# Mutating an antibody Fv against glutaredoxin

Target, glutaredoxin: MQPVEIYSSPLCGFCHAAKRLLKQKGVNFSEINVLAQPARKSEMLKRANGRHTVPQIFVGKTHVGGYDELSALERAGKLDALLGK

Starting Fv: VH: DVQLQESGPSLVKPSQTLSLTCSVTGDDVLLLPWSWIRKFPGNRLEYMGYVRISGKATYNPSLKSRISITRDTSKNQYYLDLNSVTTEDTATYYCANFYGDYWGQGTLVTVSA VL: DIVLTQSPATLSVTPGNSVSLSCRASQSVGELLHWYQQKSHESPRLLIKYADELESGIPSRFSGSGSGTDFTLSINSVETEDFGMYFCQQLDENLRTFGGGTKLEIK

Modelled complex:
Amino acid sequence: MQPVEIYSSPLCGFCHAAKRLLKQKGVNFSEINVLAQPARKSEMLKRANGRHTVPQIFVGKTHVGGYDELSALERAGKLDALLGK
Amino acid sequence: DVQLQESGPSLVKPSQTLSLTCSVTGDDVLLLPWSWIRKFPGNRLEYMGYVRISGKATYNPSLKSRISITRDTSKNQYYLDLNSVTTEDTATYYCANFYGDYWGQGTLVTVSA
Amino acid sequence: DIVLTQSPATLSVTPGNSVSLSCRASQSVGELLHWYQQKSHESPRLLIKYADELESGIPSRFSGSGSGTDFTLSINSVETEDFGMYFCQQLDENLRTFGGGTKLEIK
Repeated sequence: MQPVEIYSSPLCGFCHAAKRLLKQKGVNFSEINVLAQPARKSEMLKRANGRHTVPQIFVGKTHVGGYDELSALERAGKLDALLGK
Repeated sequence: DVQLQESGPSLVKPSQTLSLTCSVTGDDVLLLPWSWIRKFPGNRLEYMGYVRISGKATYNPSLKSRISITRDTSKNQYYLDLNSVTTEDTATYYCANFYGDYWGQGTLVTVSA
Repeated sequence: DIVLTQSPATLSVTPGNSVSLSCRASQSVGELLHWYQQKSHESPRLLIKYADELESGIPSRFSGSGSGTDFTLSINSVETEDFGMYFCQQLDENLRTFGGGTKLEIK
């Protein structure tokens, strides 16, 4: 199973939705709070190839994007394969 | 190996729509964002926009009123439509993945009466 | 728009010598800058990612440095295959832009 990381902030509704979807899939994930750690915001910008909003979700080497992208993969039936399930 | 190939007309008349296809092999179009870039005579590169994994696109604001980037994941293709072209749209058009490490060969499109 | 100014526009060099190419951004882009090579009749080729990370398969004579607004691509001991155009690209998601390019040519 691929490691999952999510860059987030506490008051972000889409971050909450993304985490809920991942929990519903039974996936453990690392959460990186970019508000609490400003240096991690710079890290996110680099890993996300210039995307500057939260959430930003990574599955292994794959940059999925935000909640829109995560939910689109789920609706297309592609998220389980990406996760390695 | 990932390969991208542009296809479409090499000549388009002013005021028409320029439509190009990028065919992708070796990767799933659904799982990455994909870009269109063009190179004008005189070696100026312009980033036109990209389509995200969600299917939503982000466009260069200077083109936003006339550009559409879409995809067909069942054919493993994505597309450029550029409306109302003028001779200033004459350029070599490239498809590329969002990260810039894979590019098509490019296709020269001339806009001429 | 973030404007990238590349200098010089043309750089003439004898093979074996080293060169540096400049890219200056109109506002800070952090480390979010790529360098590309484009030879005649070829597609752009990614050389350097994120200001200083060498792309897989690119010779180690290429290196990148800088952050914020000032960036440099260095080529140690230029080889004849290195002649061509070099472009920088900044990666802001709202609008990515390219520099005007530097032509590296034989002296």

The site comprised the target's Asn49–His52 loop, the preceding helix carrying Leu45 and Lys46, a strand with His63 and Val64, and a helical surface bearing Asp68, Glu69, Leu73 and Lys78. Antibody residues are marked VH or VL, numbered sequentially along each chain; unmarked residues belong to the target.

All structures and binding changes were computed, not measured. Each step mutated the reference, meaning the best design up to that point.

## Step 1: VL Asp92Tyr

The Fv with VL Asp92Tyr was predicted to underperform the reference. The CDR-L3 aspartate had only grazed target Gly50 and His52, and the mutant could not be placed reliably, so contacts did not explain the loss.

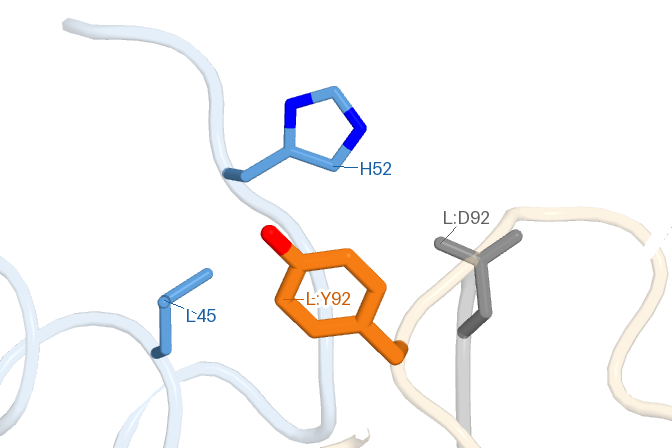
VL Asp92Tyr near target Leu45 and His52, with the old side chain gray, the new one orange and target residues blue. These views use one predicted model apiece and draw its polar contacts as dashes; the text goes by what most predictions agree on, which may be fewer bonds.

## Step 2: VH Ser54Ala, VH Tyr99Ser, VL Glu53Tyr

With VH Ser54Ala, VH Tyr99Ser and VL Glu53Tyr in place, modelled binding was far worse than the reference's. The original side chains had supplied, respectively, a hydrogen bond to target Glu69, a hydrogen bond to His63 and a salt bridge to Lys46. No dependable complex emerged, and no single mutation could be blamed.

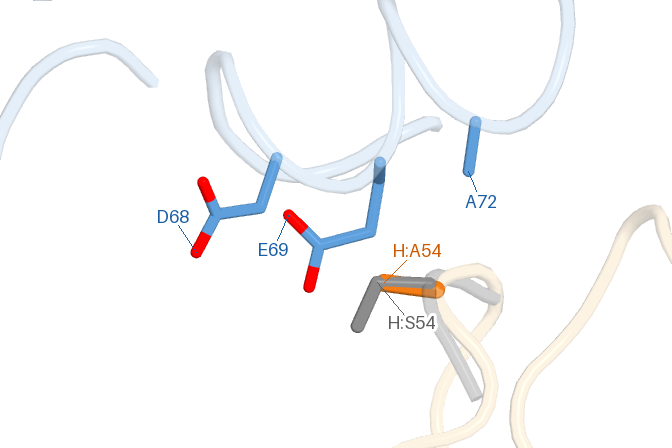
VH Ser54Ala beside target Asp68, Glu69 and Ala72.

## Step 3: VL Glu53Trp

Swapped into the reference, VL Glu53Trp impaired predicted binding. The CDR-L2 glutamate had paired with target Lys46. The mutant's placement was uncertain, but a neutral indole cannot form that salt bridge, which plausibly explained the loss.

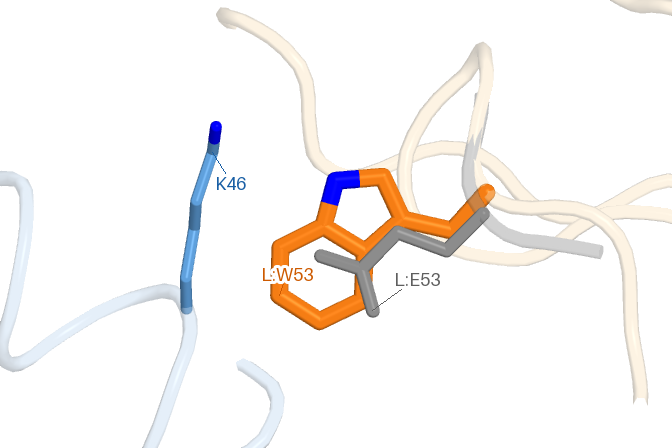
VL Glu53Trp beside target Lys46.

## Step 4: VH Tyr50Gly, VH Tyr99Ser

VH Tyr50Gly and VH Tyr99Ser were introduced together. Predicted affinity fell sharply. VH Tyr50 had merely brushed target Arg51, whereas VH Tyr99 in CDR-H3 had rested against Asn49 and hydrogen-bonded to His63. Removing both rings may have left gaps, though no trustworthy structure confirmed this.

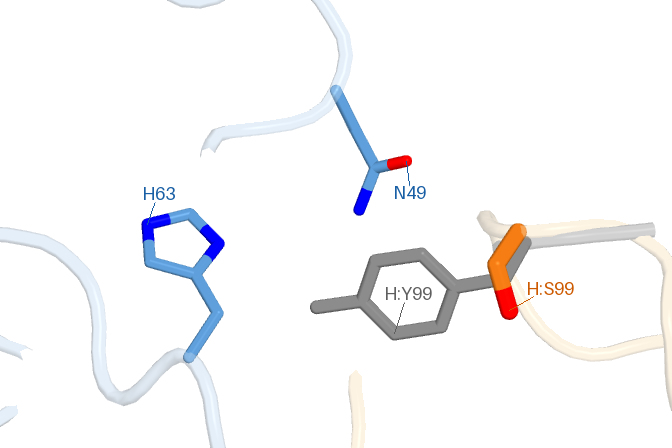
VH Tyr99Ser with target Asn49 and His63.

## Step 5: VH Tyr50Lys, VL Tyr50Leu

The Fv with VH Tyr50Lys and VL Tyr50Leu fell short of the reference in predicted binding. Its position on the target was unresolved. VL Tyr50 had hydrogen-bonded to target Asn49 and the Lys46 backbone, which a leucine side chain cannot do. The new lysine may also have been repelled by target Arg51.

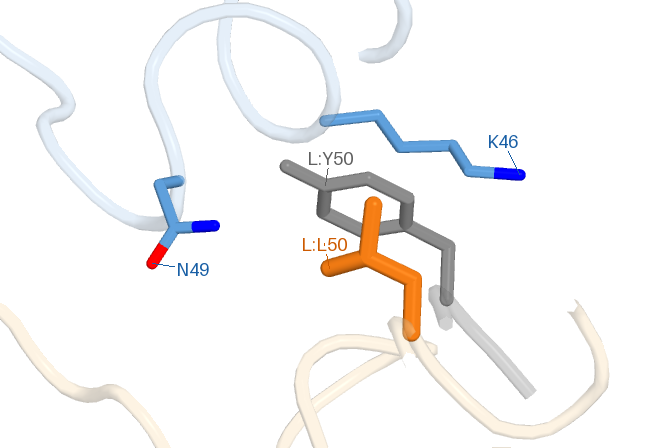
VL Tyr50Leu with target Lys46 and Asn49.

## Step 6: VH Phe98Glu

With VH Phe98Glu in place, the modelled Fv engaged the target about as well as the reference, which was kept. Packing against target Asn49 gave way to a main-chain hydrogen bond to it and a salt bridge with Arg51. Losses elsewhere may have cancelled the benefit: VL Leu32 left target Leu45, and VL Arg96 lost a hydrogen bond to Asn49 while nearing the like-charged Arg51.

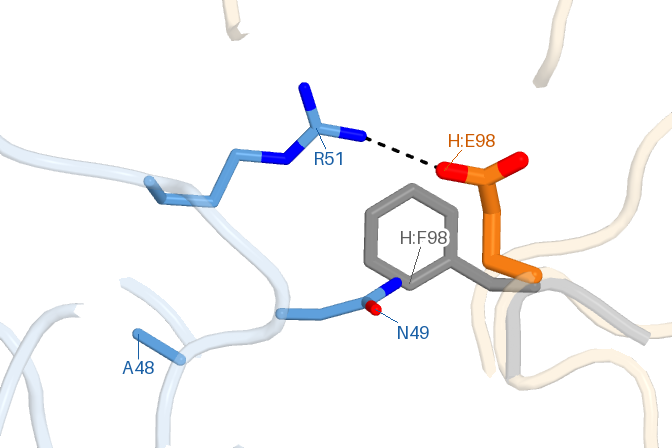
VH Phe98Glu among target Ala48, Asn49 and Arg51.

## Step 7: VH Pro33Asp, VL Leu91Thr, VL Glu93Thr

Swapped into the reference, VH Pro33Asp, VL Leu91Thr and VL Glu93Thr boosted predicted binding, and all were carried forward. The salt bridge to target Arg51 passed from VL Glu93 to VH Asp33 in CDR-H1, where proline had made no lasting contact. VL Thr93 no longer engaged the target.

VL Thr91 kept leucine's packing against target Asn49 and added a hydrogen bond. VL His34 also bonded to Asn49, while VL Tyr50 and VL Arg96 lost bonds to it, and VH Asp28 lost its bridge to Lys78. The new polar arrangement probably suited the loop better, but no mutation's share was isolated.

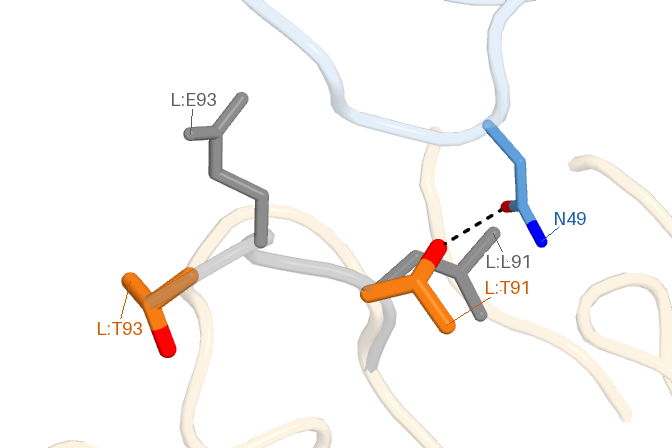
VL Glu93Thr and VL Leu91Thr with target Asn49, the old binder overlaid on the new pose.

## Step 8: VH Leu30Ile, VL Asp92Tyr

VH Leu30Ile and VL Asp92Tyr were introduced together. Predicted affinity improved, making this the reference. VH Leu30 had lain against target Lys78, while the isoleucine just reached Leu73. VL Asp92 had by now been hydrogen-bonding to target His52; tyrosine kept the main-chain bond and traded the side-chain bond for packing against Leu45 and His52.

The same tyrosine had hurt in step 1, so either the altered CDR-L3 now accommodated it or the isoleucine outweighed its cost.

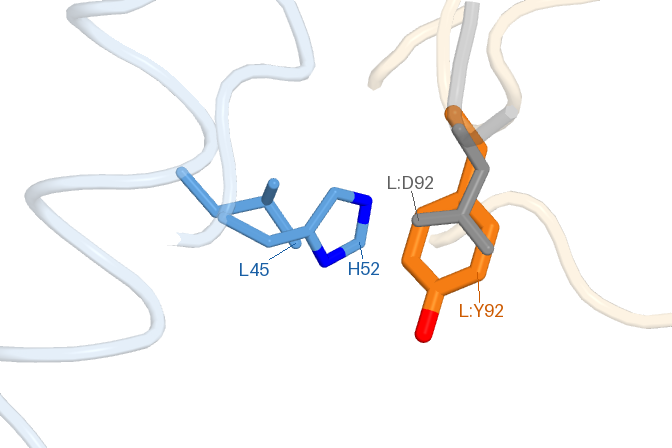
VL Asp92Tyr with target Leu45 and His52.

## Step 9: VL Thr91Gln, VL Tyr92Leu

The Fv with VL Thr91Gln and VL Tyr92Leu was predicted to bind far more weakly than the reference. The threonine had bonded to target Asn49, and the tyrosine had covered Leu45 and His52. Glutamine may have been too long and leucine a poor substitute for the ring, but the model settled on no clear arrangement.

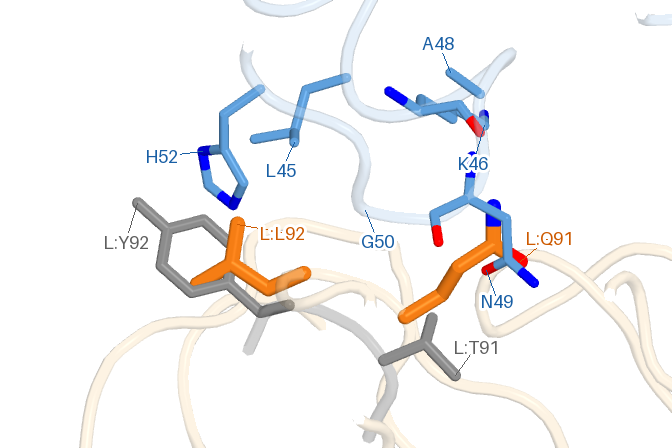
VL Thr91Gln and VL Tyr92Leu overlaid on the earlier pose, near target Leu45, Asn49 and His52.

## Step 10: VL Leu95His

With VL Leu95His in place, computed binding roughly matched the reference, and the mutation was not kept. Neither side chain made persistent contact with the target, consistent with the neutral result.

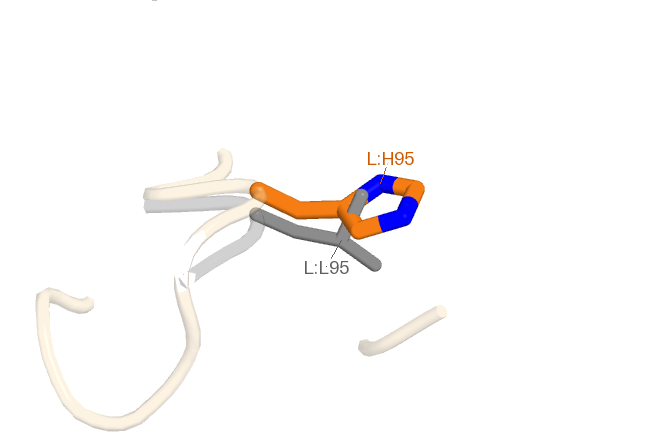
VL Leu95His, with no target residue close enough to draw.

## Step 11: VH Leu31Asn, VH Phe98Pro

Swapped into the reference, VH Leu31Asn and VH Phe98Pro severely impaired predicted binding. The asparagine lost leucine's contact with target Leu82. The proline made a main-chain hydrogen bond to Asn49 but lacked phenylalanine's packing against Asn49 and Arg51. The Fv shifted, and VL Leu32 and VL His34 let go of Asn49. Since glutamate had been tolerated at VH 98, proline's rigidity or the missing leucine seemed likelier causes than ring loss alone.

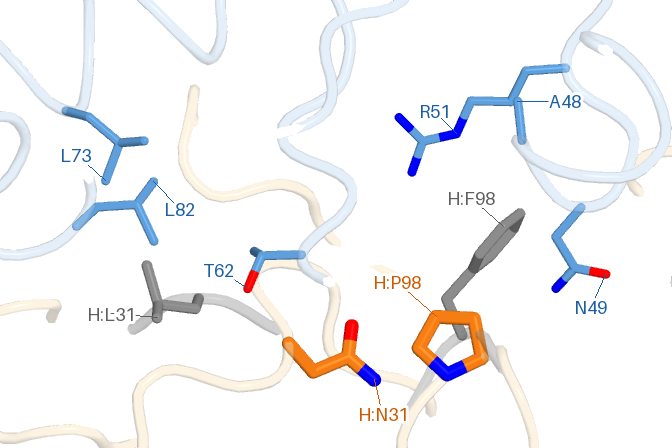
VH Leu31Asn and VH Phe98Pro with target Asn49, Arg51, Leu73 and Leu82.

## Step 12: VH Ser54Gly, VL Leu32Asp

VH Ser54Gly and VL Leu32Asp were introduced together. Predicted affinity dropped steeply, with no reliable binding geometry. The serine had hydrogen-bonded to target Glu69, and the CDR-L1 leucine had nestled against Leu45, Lys46 and Asn49. Losing the hydroxyl or burying a charge could each have contributed.

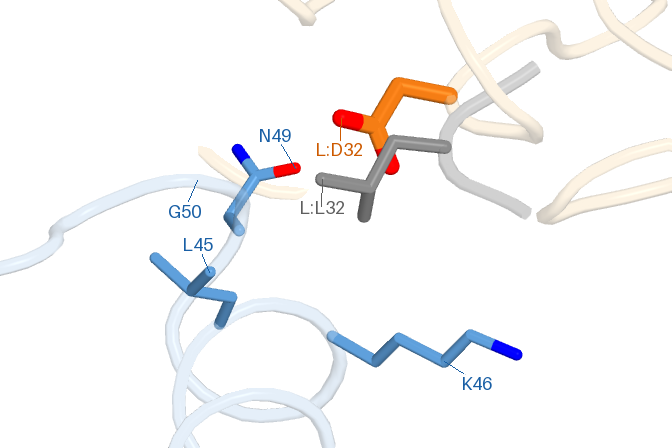
VL Leu32Asp among target Leu45, Lys46, Asn49 and Gly50.

## Step 13: VH Tyr50Gln, VL Thr91Val

The Fv with VH Tyr50Gln and VL Thr91Val was predicted to roughly match the reference, which stayed unchanged. Glutamine hydrogen-bonded to target Arg51, which tyrosine had only skimmed, while valine lost threonine's hold on Asn49. VL Arg96 regained a bond to Asn49, but VL Leu32 and VL Tyr92 lost some packing. These changes apparently balanced.

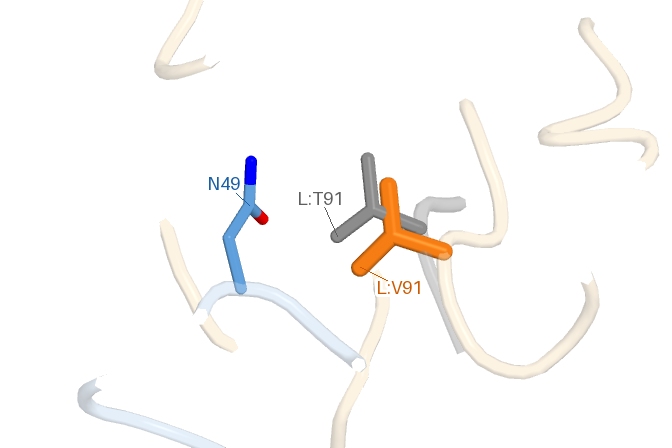
VL Thr91Val beside target Asn49.

## Step 14: VH Tyr99Ile

With VH Tyr99Ile in place, the modelled Fv engaged the target far less well than the reference. Tyrosine had packed against target Asn49 and His63 and hydrogen-bonded to His63 and the Arg47 backbone. Isoleucine scarcely reached Asn49, suggesting that the ring's length and hydroxyl mattered. A new salt bridge from VH Lys56 to target Glu69 did not compensate.

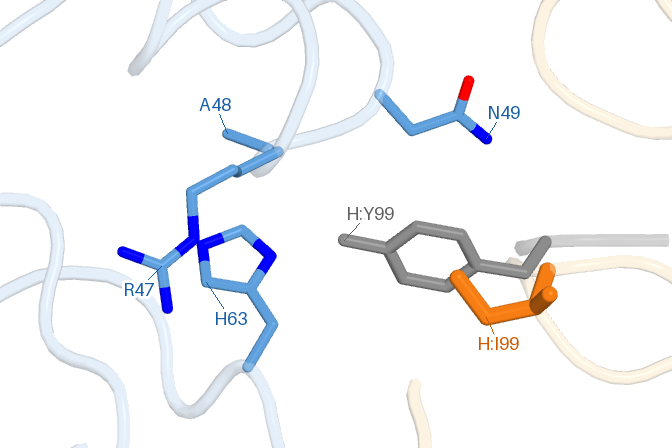
VH Tyr99Ile with target Arg47, Ala48, Asn49 and His63.

## Step 15: VH Leu32Gln

Swapped into the reference, VH Leu32Gln greatly boosted predicted binding and was carried forward. Neither residue touched the target consistently, so contacts did not explain the gain. An effect on the shape of CDR-H1, next to VH Asp33, was one possibility.

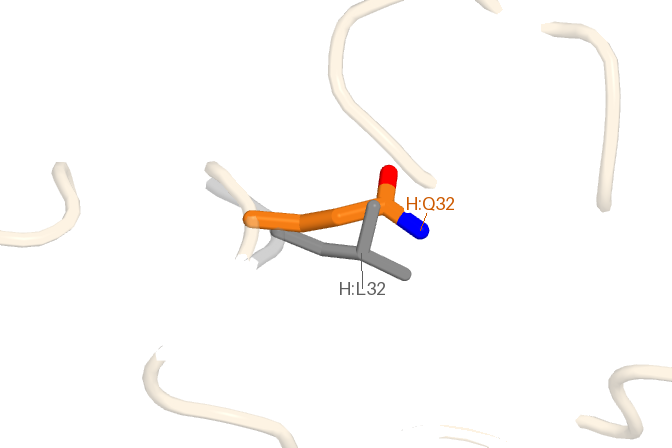
VH Leu32Gln, with no target residue close enough to draw.

## Step 16: VH Ile30Asp, VH Ile53Val

VH Ile30Asp and VH Ile53Val were introduced together. Predicted affinity worsened greatly, and the complex was poorly defined. In the current reference, VH Ile30 had leaned on target Leu73 and Lys78, and VH Ile53 on Val64, Glu69 and Leu73. Adding a charge and shortening a side chain probably suited this largely nonpolar patch poorly, though the effects were not separated.

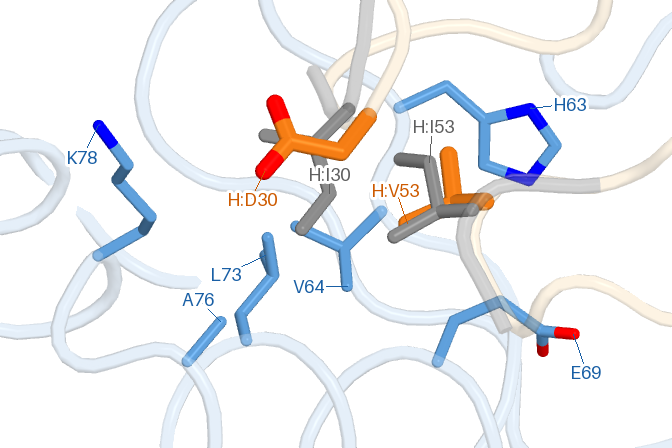
VH Ile53Val and VH Ile30Asp overlaid on the earlier pose, near target Val64, Glu69, Leu73 and Lys78.

## Step 17: VH Tyr99Ser, VL Leu95His

The Fv with VH Tyr99Ser and VL Leu95His was predicted to underperform the reference. Serine lost tyrosine's contacts with target Arg47 and His63 and hardly met Asn49, and VH Phe98 lost its main-chain bond to Asn49. The histidine made no lasting contact and had been neutral in step 10, pointing to serine as the likely cause.

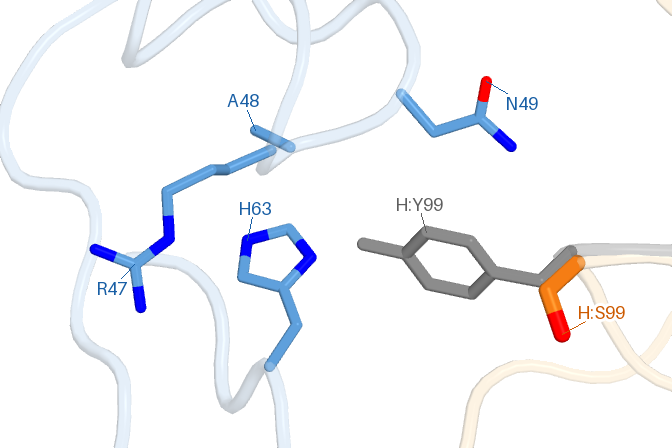
VH Tyr99Ser with target Arg47, Ala48, Asn49 and His63.

## The resulting design

The best design came from step 15 and was predicted to bind far better than the start, with a well-defined modelled interface. It carried Leu30Ile, Leu32Gln and Pro33Asp in VH, and Leu91Thr, Asp92Tyr and Glu93Thr in VL.

Final Fv: VH: DVQLQESGPSLVKPSQTLSLTCSVTGDDVILQDWSWIRKFPGNRLEYMGYVRISGKATYNPSLKSRISITRDTSKNQYYLDLNSVTTEDTATYYCANFYGDYWGQGTLVTVSA VL: DIVLTQSPATLSVTPGNSVSLSCRASQSVGELLHWYQQKSHESPRLLIKYADELESGIPSRFSGSGSGTDFTLSINSVETEDFGMYFCQQTYTNLRTFGGGTKLEIK

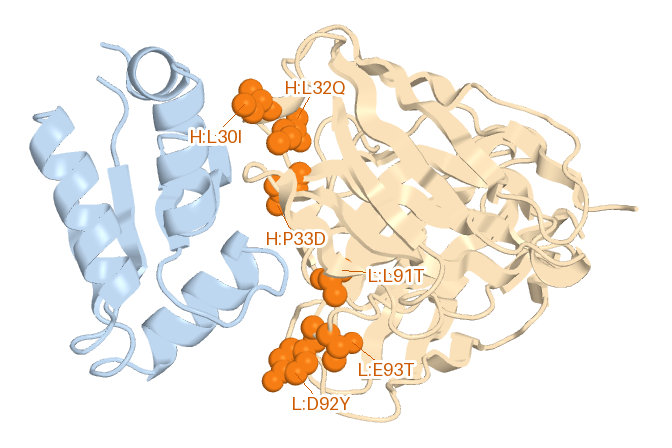
The final complex, with the target pale blue, the Fv pale orange and side chains that differ from the start as orange spheres.

## What glutaredoxin wanted from a binder

The predictions favored surrounding target Asn49 with packing and hydrogen bonds. Tyrosine at VH 99, which also reached His63 and the Arg47 backbone, had the clearest support. VL Leu32, VL His34, VL Tyr50, VL Thr91 and VH Phe98 also lined this site, and VL Tyr92 covered Leu45 and His52, though it had hurt in the starting design.

The favored design matched the target's charges: VL Glu31 and VL Glu53 faced Lys46, VH Asp33 faced Arg51, and VH Arg52 and VH Lys56 faced Glu69 and Asp68, aided by the VH Ser54 hydroxyl. Isoleucines at VH 30 and VH 53 covered the Leu73 patch. Outside direct contact, glutamine was strongly preferred to leucine at VH 32.

The predictions argued against replacing VH Tyr99 with smaller residues or trading VL Glu53 for an aromatic. On evidence from combined mutations only, they also disfavored proline at VH 98 and aspartate at the packing positions VH 30 and VL 32.